Target, a dual specificity protein phosphatase family protein from Chloroflexota: MCAKGQNLLAWVEERLYAAGGEHIPATWADFADSTGIGAILHLSGGGPEPFLGPTPRRFLWLRVEDEKLAGMEDRRLAAEFIHASLEAGEKVLLHSTEGRHRTRWAYVAYGLYVGRKLSRVLREAAEKPWLAPYHTDRDLWRAFQEHSKAVRLN

Starting binder, a 121-residue nanobody (VHH): QVQLVESGGGSVQAGGSLRLSCAASGVTISRLFMGWFRQAPGKQREFVAAIEPSGDSTYYADSVKGRFTITRDNAKNTMYLQMDSLKPEDTAVYYCNADDESNDDPDSDYWGQGTQVTVSS

Both chains are numbered sequentially, with no antibody numbering scheme. The structures are computed, and effects on binding are inferred from them rather than measured.

The site is largely helical and rich in basic residues. One part runs from target V114 to R123 and includes the G115–K117 loop. The other covers helical residues from D139 to V151 and the tail residues R152 and N154.

In the starting design, binder F33, F37, F47 and Y59 lie along the target's D139–A150 stretch. Binder E52 and E101 form salt bridges with target R142, and binder D99 pairs with target K117 and K149. Framework residues Q44, R45 and W111 meet the target's C-terminal end. This design is the first lead.

## Design 1: D56G, N103S, P106D

With D56G, N103S and P106D, the binder is expected to bind far less tightly. In the lead, CDR2 residue D56 has no stable contact, while in CDR3, N103 grazes target K117 and P106 rests on target G115. Replacing proline could loosen the loop, but the variant has no reliable pose and the mutations cannot be separated.

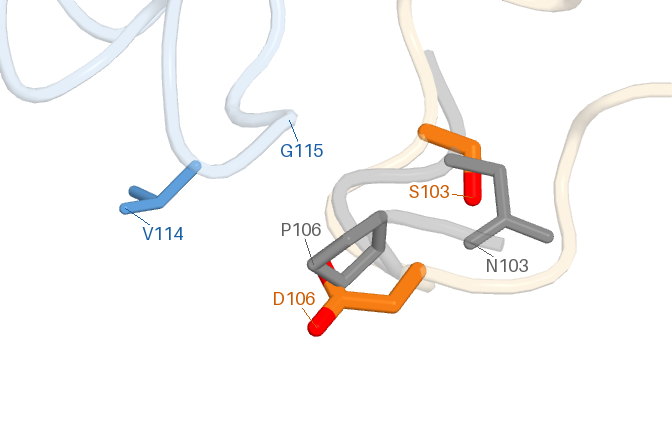
P106D and N103S near target V114 and G115, with the variant overlaid on the earlier pose, old side chains in gray, new ones in orange and target residues in blue. Only one of the repeated predictions is pictured each time, with dashes for its possible hydrogen bonds; a bond that most other predictions lack is treated as absent in the text.

## Design 2: S54D, E101D, N103D

The binder carrying S54D, E101D and N103D is predicted to fall well short of the current lead. Binder S54 makes no lasting contact and N103 only a faint one, whereas E101 forms a salt bridge with target R142. Aspartate keeps that charge on a shorter arm and may not reach, though no dependable pose emerges to confirm it.

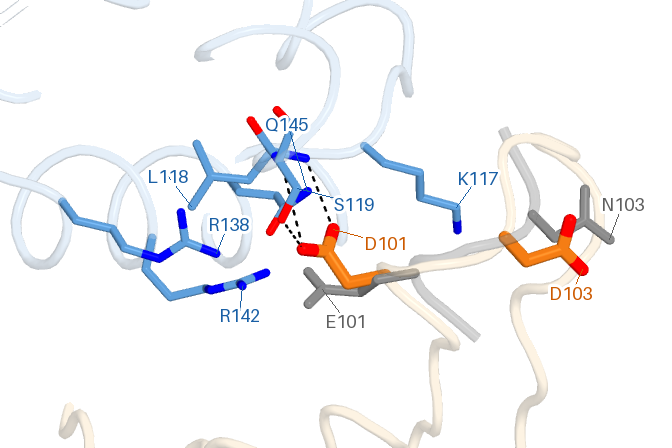
E101D and N103D, with target residues including K117, S119 and R142.

## Design 3: F33Y, N103D

Together, F33Y and N103D boost predicted binding. In CDR1, the tyrosine keeps the ring's packing against target R142 and E146 and adds a hydrogen bond to E146. Binder D103 only brushes target K117, although its charge suits the basic surroundings.

Elsewhere, binder D99 settles against target K117, and binder R45 and E101 gain hydrogen bonds to the backbone of target K149 and S119, respectively. Neither mutation can be credited alone, and both pass into the new lead.

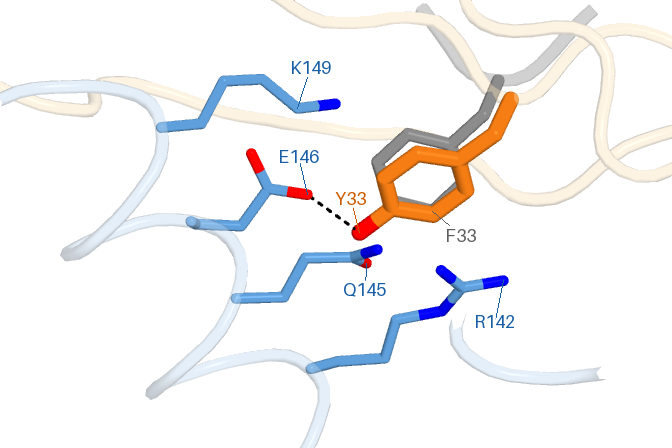
F33Y beside target R142, Q145, E146 and K149.

## Design 4: Y59Q

The modelled grip of the Y59Q variant loosens sharply. In the current lead, this CDR2 tyrosine packs against target D139 and R142 and hydrogen-bonds to D139. Glutamine can also form hydrogen bonds but lacks the broad ring, which probably matters here. The variant cannot be placed with confidence.

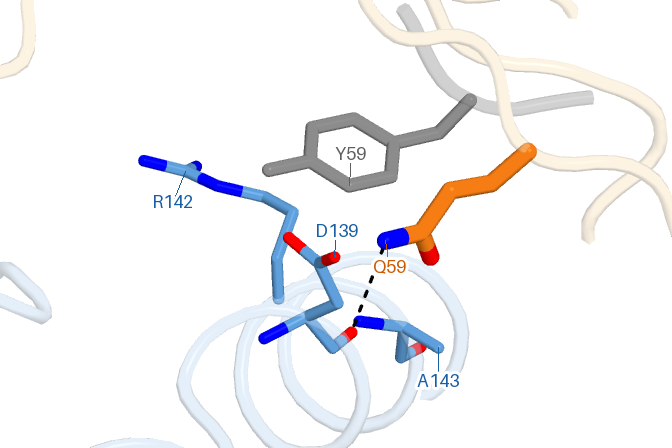
Y59Q beside target D139, R142 and A143.

## Design 5: Y33F, D104E, D107L

Should the binder carry Y33F, D104E and D107L, its affinity is predicted to rise. Binder D104 hardly reaches target R120, but the longer E104 packs against it, hydrogen-bonds to it through the backbone and forms a salt bridge with target R123. Where D107 had no stable contact, L107 lies against target G115 and R152 and makes a backbone-to-backbone hydrogen bond with G115.

The restored F33 keeps its packing without the hydrogen bond to target E146. Binder E52 loses a salt bridge with target R138, and binder E101 loses its hydrogen bonds to target S119. The new CDR3 contacts plausibly outweigh these losses. This becomes the lead, differing from the start by N103D, D104E and D107L.

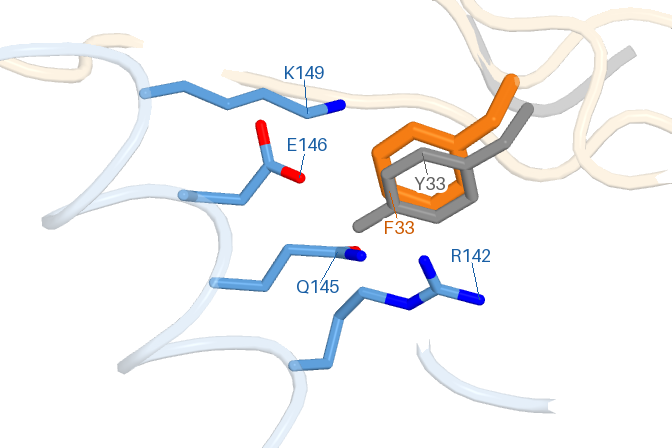
Y33F beside target R142, Q145, E146 and K149.

## Design 6: D105L, L107F, D109G

For D105L, L107F and D109G, the forecast is a steep decline from the current lead. Binder D105 and D109 only skim target K117 and K149, respectively, while L107 sits on target G115 and R152. Removing acidic residues, enlarging position 107 and adding a flexible glycine could each disturb CDR3. Without a credible pose, the cause stays open.

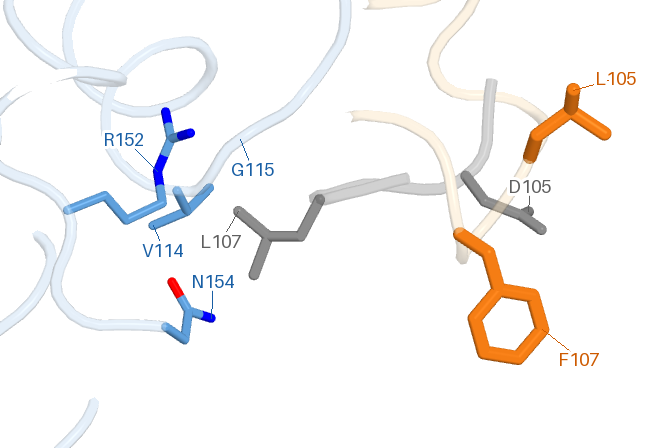
L107F and D105L, with the variant overlaid on the earlier pose, near target V114, G115, R152 and N154.

## Design 7: D103S

With D103S alone, the binder is expected to bind much more weakly. Aspartate and serine both make only marginal contact with target K117, but neighboring binder E104 loses its hold on target R120 and R123. This suggests that D103 helps position the loop, mattering more than its direct contact implies.

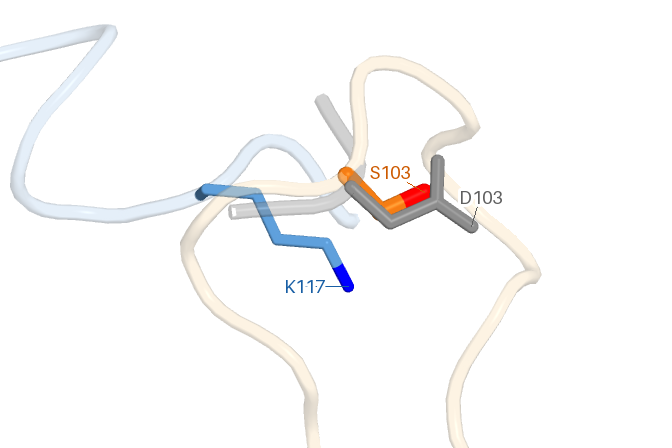
D103S beside target K117.

## Design 8: D105R

The binder carrying D105R outperforms the current lead in predicted binding. The aspartate grazes target K117, and the arginine grazes both G115 and K117. Binder D99 also gains packing against target K149.

These small changes do not really explain the result, especially with a positive charge added near a basic surface. An effect on the shape of the acidic CDR3 is possible. D105R is carried forward into the lead.

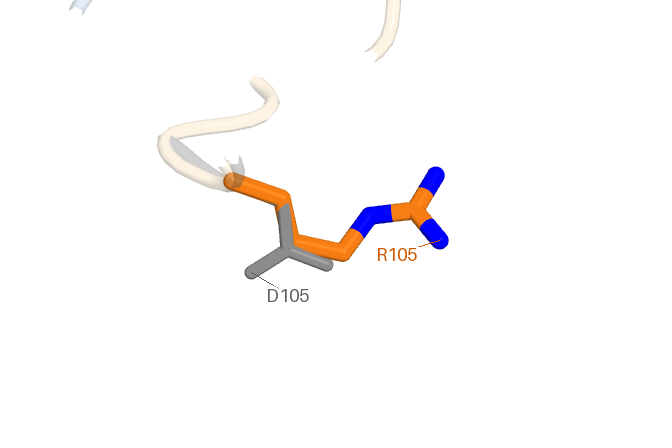
D105R, with no target residue close enough to be drawn.

## Design 9: N97L, D109T

In this binder, N97L and D109T greatly reduce predicted binding. Binder N97 hydrogen-bonds to target K149, which a leucine side chain cannot do, and D109T removes a negative charge at the edge of the same lysine. Poorer polar surroundings for K149 are a reasonable guess, but no trustworthy pose is available to check it.

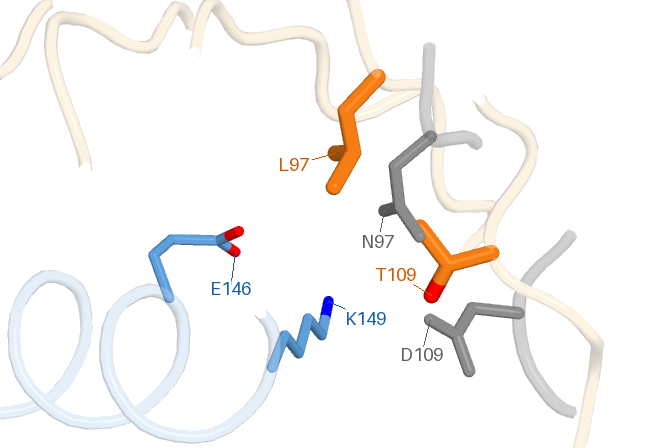
N97L and D109T near target E146 and K149.

## Design 10: Y59Q

Made in the current lead, Y59Q loosens the predicted grip. The tyrosine packs against target R142, whereas glutamine meets target A143 instead. Binder F33 loses its packing on target E146. In return, binder F47 and A50 gain contacts with target H147 and E146, respectively, and binder E101 hydrogen-bonds to target S119.

The penalty is smaller than in design 4, but both backgrounds point to the value of a ring against R142.

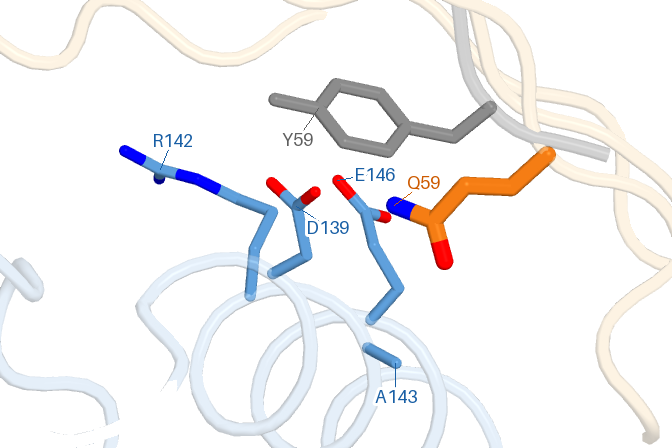
Y59Q beside target D139, R142, A143 and E146.

## Design 11: D100E, E101D, P106V

Should the binder take on D100E, E101D and P106V, its computed affinity falls steeply. In the lead, the backbone of D100 hydrogen-bonds to target K117, and P106 packs against target R116. Binder E101 links both parts of the site, bonding to the backbone of target L118 and S119 while pairing with R142.

Net charge is unchanged, so side-chain reach or loop shape is the likelier problem. As in design 2, a variant containing E101D has no reliable pose, but that mutation is never tested alone.

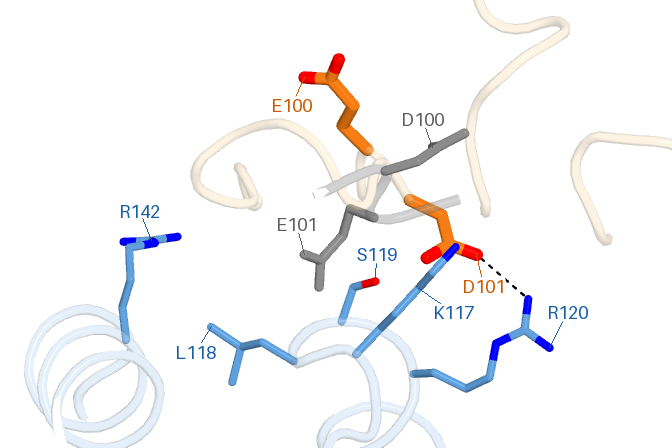
E101D and D100E near target K117 through R120 and R142.

## Design 12: F33G, E101Y, L107F

The predicted affinity with F33G, E101Y and L107F marks a decline from the current lead. Glycine gives up the packing of F33 on target R142 and E146. Binder Y101 packs against R142 and hydrogen-bonds to E146, but sacrifices the salt bridge and the bonds to target L118 and S119. Binder F107 extends to target V114 while losing the backbone bond with G115.

Binder F47, A50 and E52 gain packing along the helix, while D99 and P106 lose theirs on target K117 and R116. The added packing apparently cannot make up for what is lost.

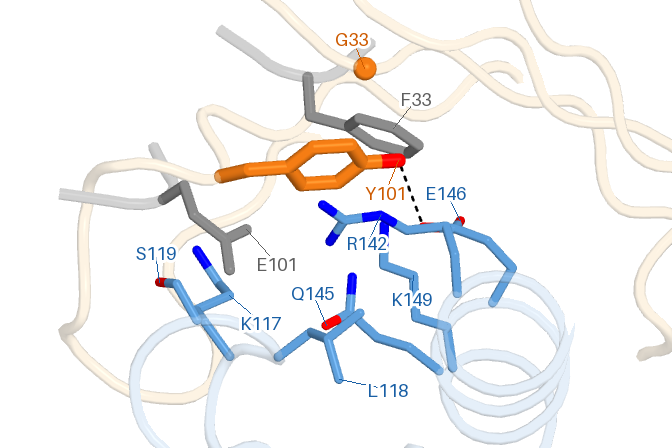
E101Y and F33G, with target residues including S119, R142 and E146.

## Design 13: D103S, L107H

With D103S and L107H, the binder is expected to bind less tightly. Histidine retains the leucine's contacts, packs on target V114 and adds hydrogen bonds to the V114 backbone and R152. Binder P106 also gains contact with target G115, and binder D109 pairs with target R152.

However, S103 loses the backbone hydrogen bond that D103 makes to target K117 in this lead. Binder D99 loses packing on K117 and D100 its backbone bond to it, while binder N97 loses its bond to target K149. Given design 7, D103S is the likelier cause, and histidine's own effect remains unknown.

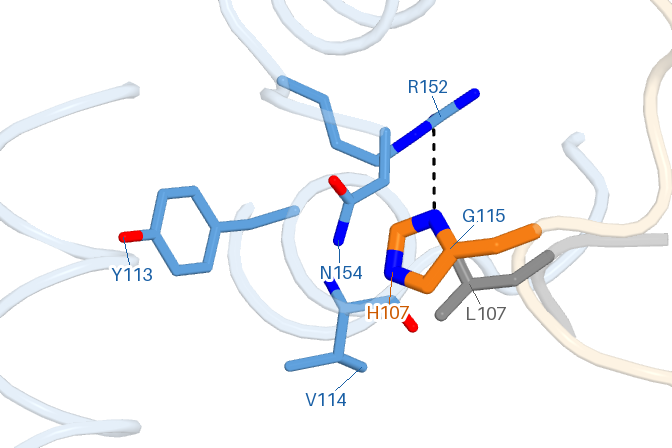
L107H beside target V114, G115, R152 and N154.

## Design 14: S108G

The binder carrying S108G is predicted to underperform the current lead by a wide margin. This CDR3 serine hydrogen-bonds to target K117, whereas glycine makes no stable contact, and binder P106 also comes away from target R116. The loss of that bond and the added flexibility probably unsettle this stretch of the loop.

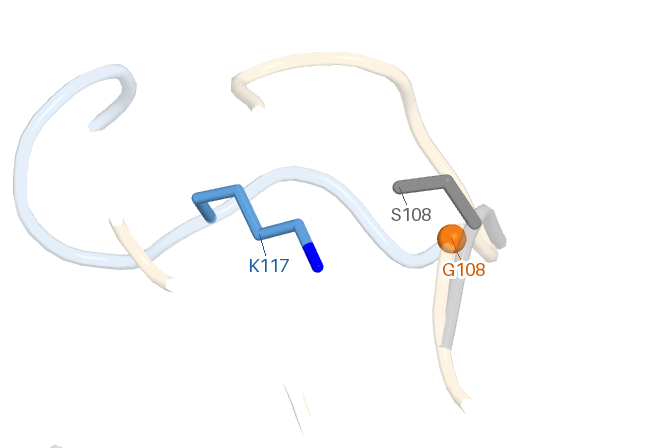
S108G beside target K117.

## Design 15: P106D, L107D

Combining P106D and L107D strongly reduces modelled binding. Binder D106 leaves target R116 and only skims K117, while D107 loses the leucine's contacts with target G115 and R152. The pose shifts, breaking binder Q44's contact with target V151, R45's bond to the target R152 backbone and D99's packing on target K149. Despite the nearby arginines, this patch seems to suit packing better than added negative charge.

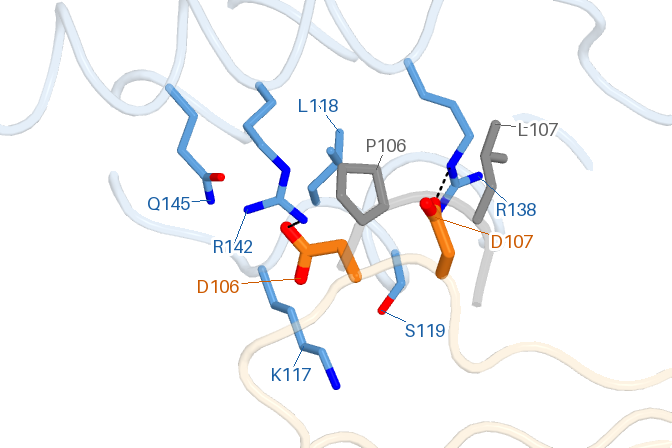
P106D and L107D, with the old binder overlaid on the new pose and target residues including K117, S119 and R142.

## What the predictions favor

The best design overall is design 8, which differs from the start by N103D, D104E, D105R and D107L. Its predicted binding is far better than the starting binder's, and its modelled interface is moderately confident.

Final sequence: QVQLVESGGGSVQAGGSLRLSCAASGVTISRLFMGWFRQAPGKQREFVAAIEPSGDSTYYADSVKGRFTITRDNAKNTMYLQMDSLKPEDTAVYYCNADDESDERPLSDYWGQGTQVTVSS

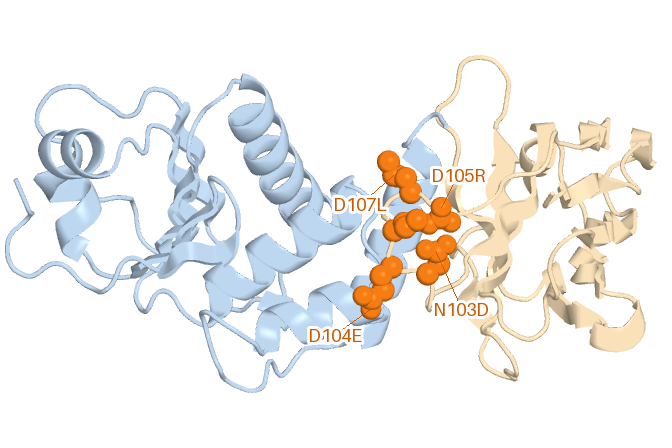
The whole final complex, with the target in pale blue, the binder in pale orange and side chains that differ from the start as orange spheres.

The predictions favor aromatic rings along the target helix: binder F33 and Y59 against R142, and F33, F37 and F47 around E146. Binder Q44, R45 and W111 cover the region from target K149 to R152, although they were never varied.

In CDR3, the models favor acids that reach specific partners: binder D99 for target K117 and K149, E101 for R142, and E104 for R123. Binder N97 offers a polar partner to target K149, while D103 and S108 help hold target K117. Binder P106 and L107 supply nonpolar packing against target R116, G115 and R152. Arginine is preferred to aspartate at binder position 105, for reasons that remain unclear.

Single mutations argue against Y59Q, D103S and S108G. Combined mutations suggest, less firmly, avoiding a shorter acid at binder position 101, glycine at 33, leucine at 97 and aspartates at 106 and 107. Although the site is basic, the predictions favor well-placed charges on a well-supported loop over simply adding more acid.